Researcher: The target is a gamma-glutamylcyclotransferase AIG2-like domain-containing protein from Cetobacterium.

Target sequence: MKIFVYGSLREGFFNFNKYINNAAKKIELGEVKGKLYAIKDQEYPALLEENGTVIGEIITVENCDLKAIDDMENYFGENNPNNEYNKVKKEIKNLETGEIEILDVYVYNITNPNFSYDNLIPVSSGDWKIFKK

Starting binder: MFPGETPEERERREREFFRKLRFRIRAEGFSPEEEERVIAIARAIAEDYTLGEGDRALEIMRELRQ

Backbone model:
Amino acid sequence: MKIFVYGSLREGFFNFNKYINNAAKKIELGEVKGKLYAIKDQEYPALLEENGTVIGEIITVENCDLKAIDDMENYFGENNPNNEYNKVKKEIKNLETGEIEILDVYVYNITNPNFSYDNLIPVSSGDWKIFKK
Amino acid sequence: MFPGETPEERERREREFFRKLRFRIRAEGFSPEEEERVIAIARAIAEDYTLGEGDRALEIMRELRQ
Repeated sequence: MKIFVYGSLREGFFNFNKYINNAAKKIELGEVKGKLYAIKDQEYPALLEENGTVIGEIITVENCDLKAIDDMENYFGENNPNNEYNKVKKEIKNLETGEIEILDVYVYNITNPNFSYDNLIPVSSGDWKIFKK
Repeated sequence: MFPGETPEERERREREFFRKLRFRIRAEGFSPEEEERVIAIARAIAEDYTLGEGDRALEIMRELRQ
């Protein structure tokens, strides 16, 4: 099974170690259409469905607790306006093979009552690892 | 405390924990006053800023509402 991650769940970050590391079998570079934002004072980013490219990782996993990841992302279910992130199927380009596949992506929920652009800072590289160094 | 964690890393996890918790509090329909009570409970009980500690704070608040 494959998952796509672009923020704090990427290899080298705390949430990878907590939720993915023990289940991870393979990690490949990928990209998805969207615009990456840092969230002021937070250690995780937001992907919005705007013009741009976001770099992430395609991770092959076995026995990964996907419900725990959903809970950490504040994804409470399909079509829930209180979601912080929605799970959206998107085309992911594998940058190592050139192949495209459809994977779930945690897209920031701009319809959430708490949403505001005031705390969003564009990440021009589209790459959270470059931004966090 | 996690082994090898710096104070800066712990502070970042704390900020993430409380931001994530506020989304969950609001998703349950708590008032702004109740929200601050849940935050206060979480500050009192959380040691490692885990999802389970957030769940525990919400559980305590639900019990107090009854």

All structures and outcomes here are predictions, with no binding measurements behind them.

How does the binder fare with Lys20Arg, Phe23Arg, Arg24Glu and Arg26Asn?

Modeller: It ranks far worse than the start, which remains our reference. Binder Lys20 had a salt bridge to target Glu84, while Phe23 lay against target Glu84, Asn112 and Asn114. The arginines may fit poorly there, but the variant cannot be placed reliably, so its contacts are unknown.

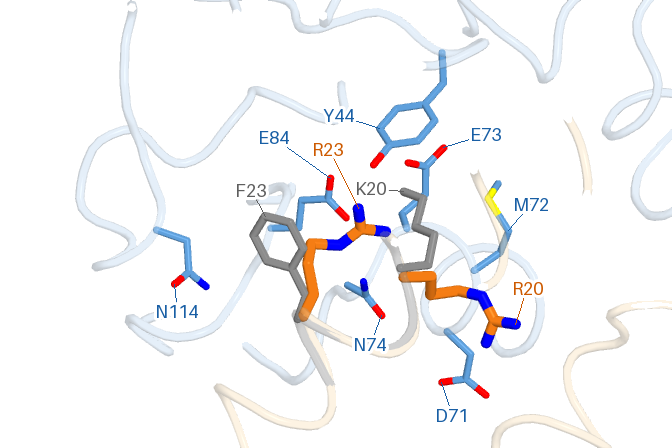
Lys20Arg and Phe23Arg overlaid on the reference pose near target Asn74 and Glu84, with old side chains gray, new ones orange and target residues blue. Only one of the repeated predictions is pictured each time, with dashes for its possible hydrogen bonds; the text goes by what most predictions agree on, which may be fewer bonds.

Researcher: What about Arg19Phe, Phe23His and Thr50Glu?

Modeller: That variant comes out behind in the prediction, with an uncertain pose. Phenylalanine cannot reproduce binder Arg19's hydrogen bonds to target Tyr44 and Tyr108, or its salt bridge to Glu84, which may contribute. Thr50, in a binder loop, had no lasting contact to lose.

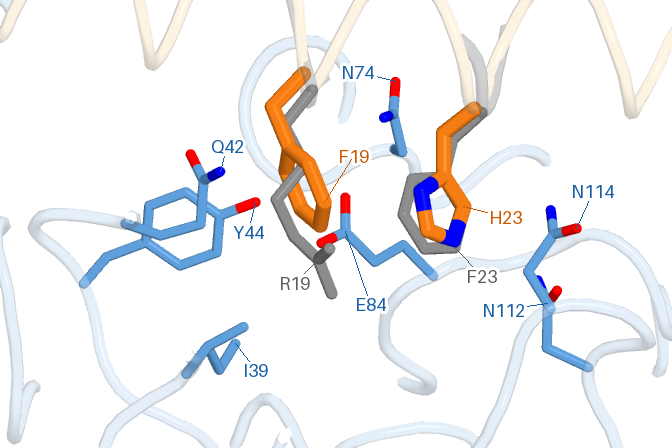
Phe23His and Arg19Phe near target Tyr44, Glu84 and Asn112.

Researcher: And Arg15Lys, Arg19Gln and Phe23Asp?

Modeller: Binding is much less likely, by the model. No dependable pose emerges, but aspartate would put a negative charge where the binder's ring met target Glu84, so repulsion is plausible.

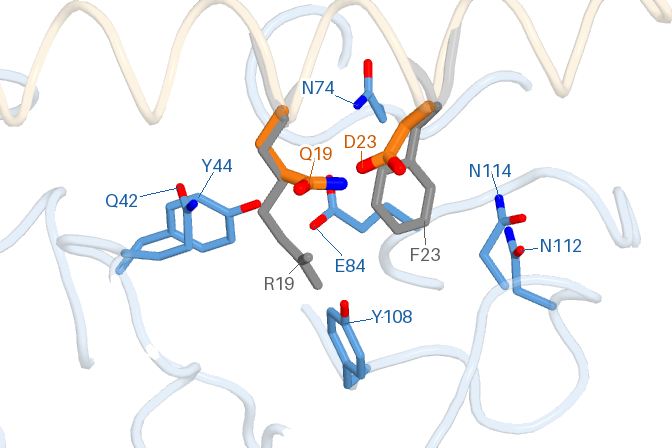
Arg19Gln and Phe23Asp overlaid on the reference pose near target Tyr44 and Glu84.

Researcher: What do Arg12Ser, Arg24Thr and Ala27Met do?

Modeller: They are predicted to diminish binding sharply, and leave the placement unclear. Serine cannot keep binder Arg12's salt bridge to target Glu43. Further along the first helix, methionine may crowd the spot where Ala27 met target Phe76 and Asn82.

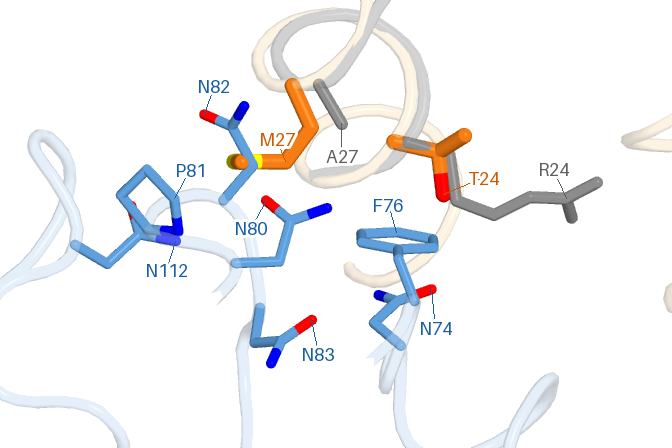
Ala27Met and Arg24Thr overlaid on the reference pose near target Phe76 and Asn82.

Researcher: How about Arg12Met, Glu16Ile and Phe23Leu?

Modeller: This variant ranks far worse. It gives up the charge that paired with target Glu43, the glutamate against target Tyr44 and the flat ring beside target Asn112. Without a trustworthy pose, I cannot say whether the aliphatic replacements touch anything.

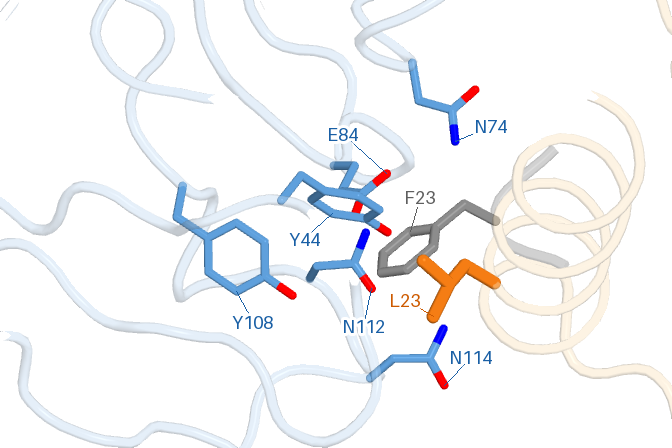
Phe23Leu near target Glu84, Asn112 and Asn114.

Researcher: Suppose the swaps are Arg19Ala, Lys20Thr, Phe23Tyr and Arg26Ala?

Modeller: The prediction puts that far behind, with the interface unresolved. Both binder charges that paired with target Glu84 go, as does the arginine that hydrogen-bonded to target Asn114, so the tyrosine cannot be singled out.

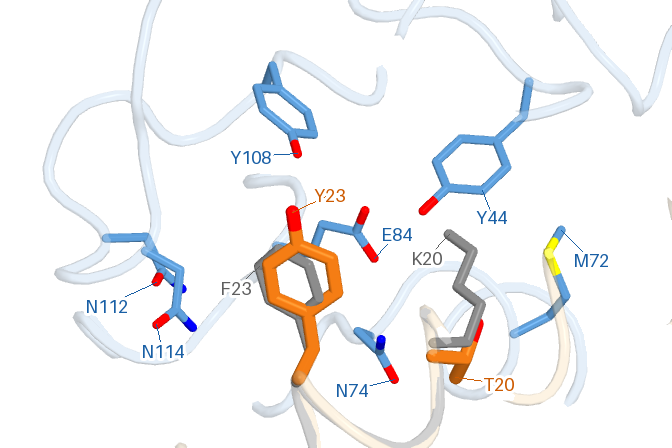
Lys20Thr and Phe23Tyr overlaid on the reference pose near target Tyr44 and Glu84.

Researcher: What happens with Arg15His, Lys20Leu, Arg24Met and Arg26Leu?

Modeller: Predicted binding falls steeply, and no clear pose forms. Binder Arg15 had hydrogen-bonded to the backbone of target Asp41, and Lys20 to that of target Met72. Shedding so much positive charge probably suits this acidic surface poorly.

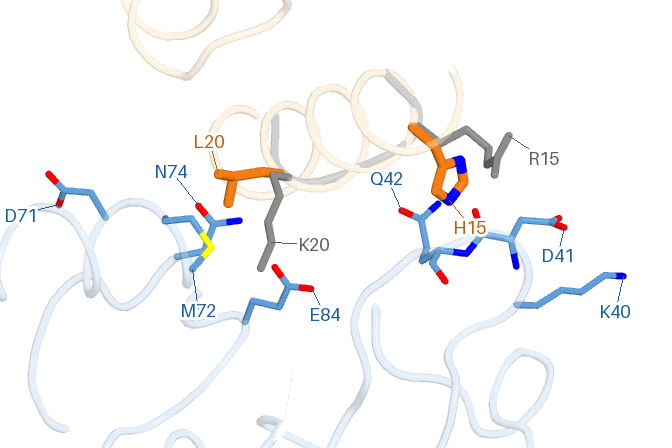
Lys20Leu and Arg15His overlaid on the reference pose near target Asp41, Met72 and Glu84.

Researcher: And Phe2Ile, Arg15Tyr, Lys20Phe and Arg24Phe?

Modeller: Together they rank far worse. Phe2, in the binder's opening loop, had rested against target Phe14. The new contacts are uncertain, but a ring at binder position 20 cannot replace lysine's salt bridge.

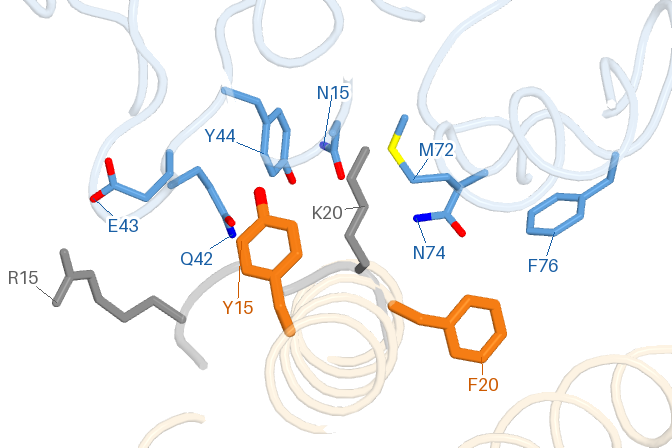
Lys20Phe and Arg15Tyr near target Gln42, Tyr44 and Met72.

Researcher: What of Arg15Lys, Lys20Ala, Arg24Lys and Leu51Ile?

Modeller: By the model, this variant is far less likely to bind, and its position is unsettled. Alanine cannot reach target Glu84 as lysine did, making it my main suspect. The other swaps are conservative, though isoleucine could disturb the third helix's contact with target Asp71 and Met72.

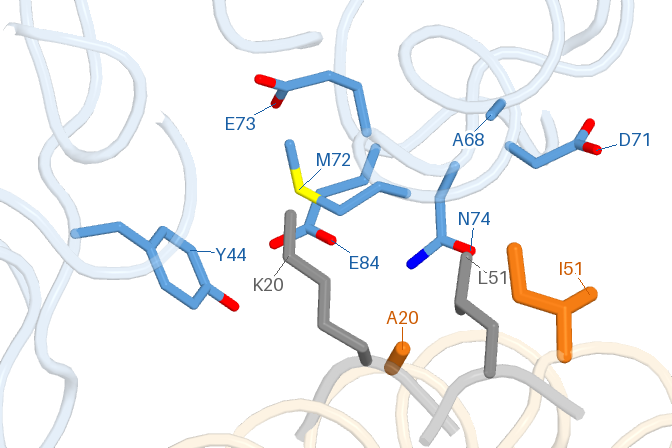
Lys20Ala and Leu51Ile near target Asp71, Met72 and Glu84.

Researcher: How do Glu16Gln, Arg19His, Arg24Lys and Asp55Asn fare?

Modeller: They come out far ahead in the prediction, and all carry forward into the new reference. Binder Gln16 still touches target Tyr44, adding contact with Gln42 and a hydrogen bond to the Glu43 backbone. Where binder Arg24 simply leaned on target Asn74 and Phe76, Lys24 keeps Phe76, hydrogen-bonds to Asn74 and the Asp71 backbone, and forms a salt bridge with Asp71. Binder Asn55 also hydrogen-bonds to target Asp71, whereas the aspartate had no regular partner.

There are costs. Binder His19 retains target Gln42 and Tyr44 but gives up Tyr108 and Glu84. Binder Arg15 loses its hydrogen bond, and Lys20 its packing against target Glu84, though that salt bridge survives. Neutralizing two acids near an acidic surface plausibly helps, but no swap is isolated.

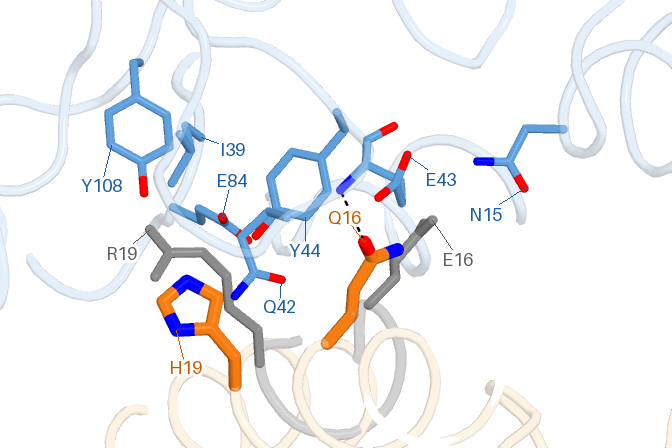
Arg19His and Glu16Gln near target Gln42, Glu43 and Tyr44.

Researcher: From that reference, what about Arg15Leu, Phe23Leu, Ala27Thr and Leu51Asp?

Modeller: The variant ranks far worse and lacks a reliable pose. Binder Leu51 sat against target Asp71, which could repel an aspartate, and branched threonine may fit poorly where alanine met target Phe76.

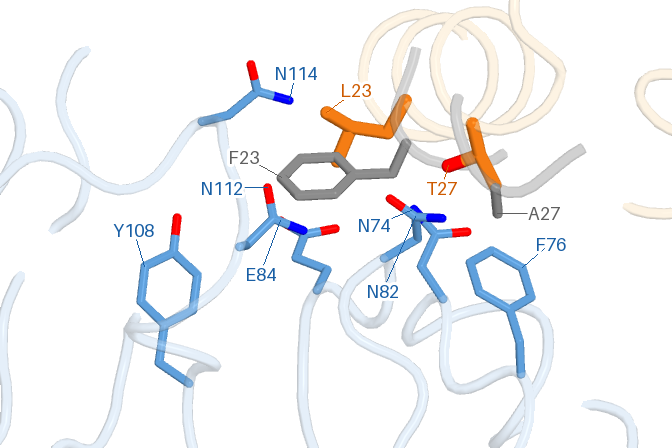
Phe23Leu and Ala27Thr near target Phe76, Asn82 and Glu84.

Researcher: And Arg10Phe, Arg37Gln and Thr50Gly?

Modeller: These are predicted to diminish binding greatly. None of these positions consistently touches the target, before or after, so their own contacts don't explain it. Elsewhere, binder Lys24 loses its salt bridge to target Asp71 and Leu51 leaves target Asp71 and Met72, although Lys20 regains packing against target Glu84. Glycine might loosen the loop leading into the third helix.

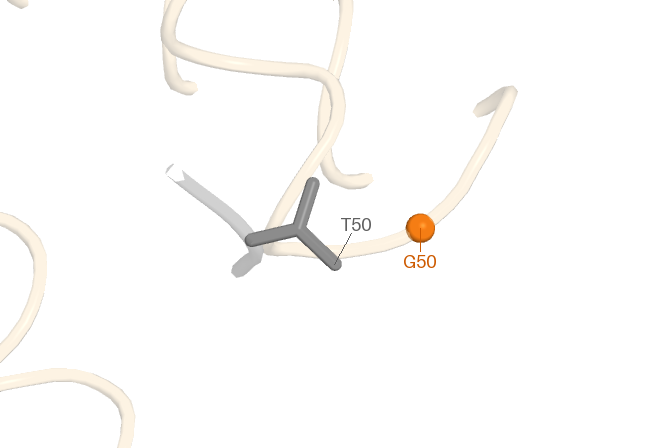
Thr50Gly, with the reference binder overlaid on the variant's pose.

Researcher: What comes of Phe23Asn, Lys24Leu and Ala27Lys?

Modeller: They fall far behind in the prediction. The new arrangement is unclear, but leucine can supply neither binder Lys24's salt bridge nor its hydrogen bonds around target Asp71 and Asn74, and lysine needs much more room than alanine.

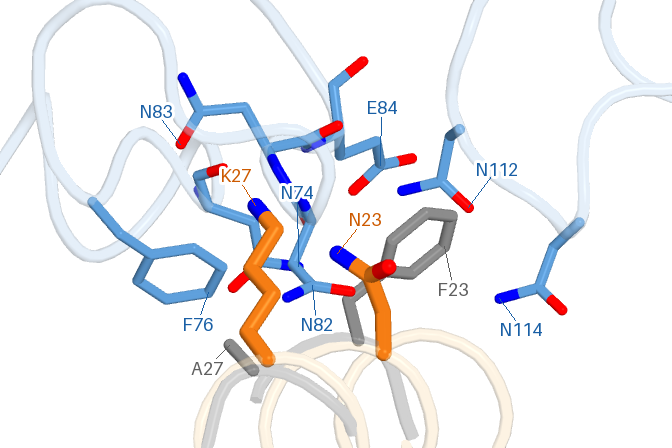
Phe23Asn and Ala27Lys overlaid on the reference pose near target Phe76 and Asn112.

Researcher: How about Gln16Met, Lys20Glu, Phe23Tyr and Lys24Thr?

Modeller: The model makes binding much less likely and offers no firm placement. The binder lysines that paired with target Glu84 and Asp71 both disappear, and the incoming glutamate could repel Glu84.

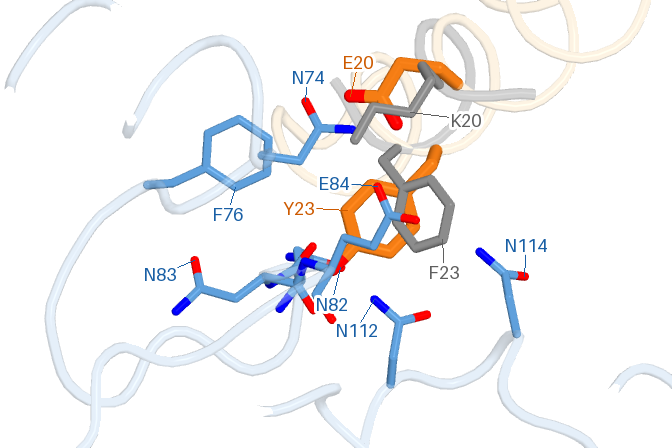
Phe23Tyr and Lys20Glu overlaid on the reference pose near target Asn74 and Glu84.

Researcher: What if we take Phe23Leu, Arg26Tyr and Leu51Ile?

Modeller: That ranks far worse, even with both lysines intact. Leucine may cover target Asn74, Glu84 and Asn112 less well than the ring, and binder Arg26's hydrogen bond to target Asn114 is at risk. The pose is too doubtful to confirm either.

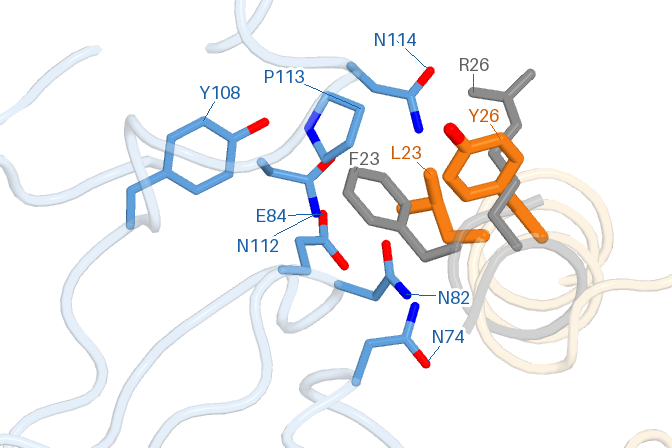
Phe23Leu and Arg26Tyr near target Glu84, Asn112 and Asn114.

Researcher: And Gln16Val, Lys20Asn, Phe23Lys and Ala27Thr?

Modeller: Expected binding drops a long way, with no well-defined complex. Valine lacks the amide that binder Gln16 offered near target Glu43, and asparagine lacks the charge for target Glu84. A lysine at binder position 23 apparently does not compensate.

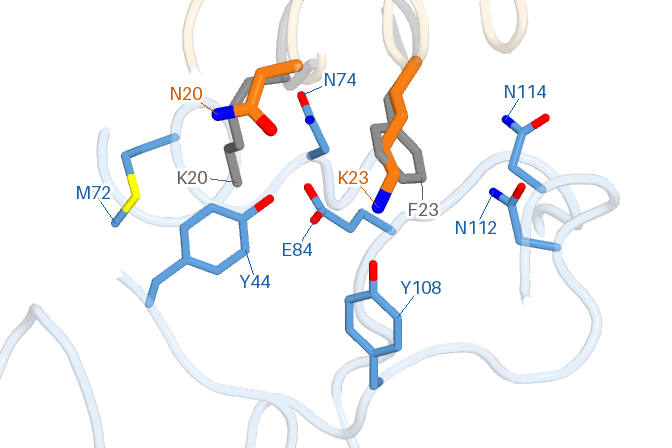
Phe23Lys and Lys20Asn overlaid on the reference pose near target Tyr44 and Glu84.

Researcher: What do Phe2Leu, Leu51Asn and Gly52Glu do?

Modeller: They are predicted to boost binding, and this variant becomes the reference. Binder Asn51 stays against target Met72 and hydrogen-bonds to Asp71, which leucine merely touched. Binder Glu52 forms a salt bridge with target Lys18, where glycine had no stable contact. Binder position 2 has no persistent partner either way, so the third-helix swaps seem the likelier contributors, though all came together.

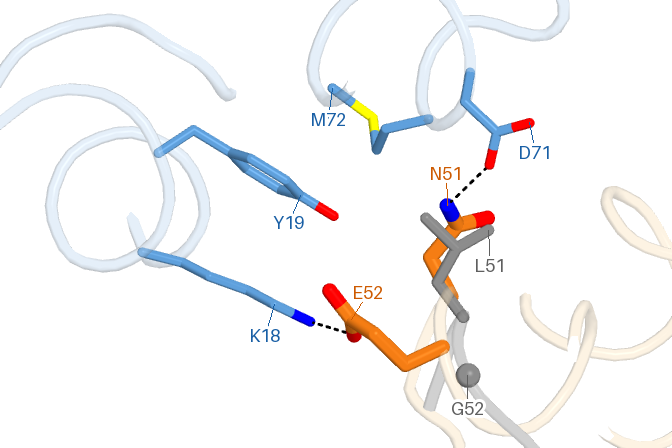
Leu51Asn and Gly52Glu near target Lys18, Asp71 and Met72.

Researcher: Which design is best overall?

Modeller: That one, which ranks far better than the start and has a confidently predicted interface. It carries Phe2Leu, Glu16Gln, Arg19His, Arg24Lys, Leu51Asn, Gly52Glu and Asp55Asn.

Its sequence: MLPGETPEERERRERQFFHKLRFKIRAEGFSPEEEERVIAIARAIAEDYTNEEGNRALEIMRELRQ

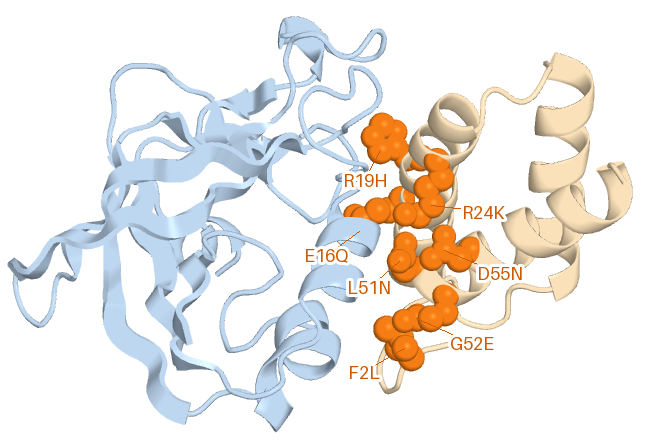
The whole final complex, with the target pale blue, the binder pale orange and side chains that differ from the start as orange spheres.

Researcher: So what does this target want from a binder?

Modeller: On the binder's first helix, the predictions favor positive charges matched to target acids: Arg12 for Glu43, Lys20 for Glu84 and Lys24 for Asp71. Binder Gln16 and His19 supply hydrogen bonds along the target loop from Gln42 to Tyr44. Binder Phe23 lays a ring against target Asn74, Glu84 and Asn112, while little Ala27 fits against target Phe76 and Asn82, with binder Arg26 alongside. On the third helix, they favor neutral amides at 51 and 55 for target Asp71, and an acid at 52 for target Lys18.

They argue against acids facing the target's acids and, more tentatively, glycine at binder position 50. Every variant replacing binder Lys20, Phe23 or Ala27 ranks worse. Those swaps always came with others, but the predictions favor keeping that charge, that ring and that small side chain.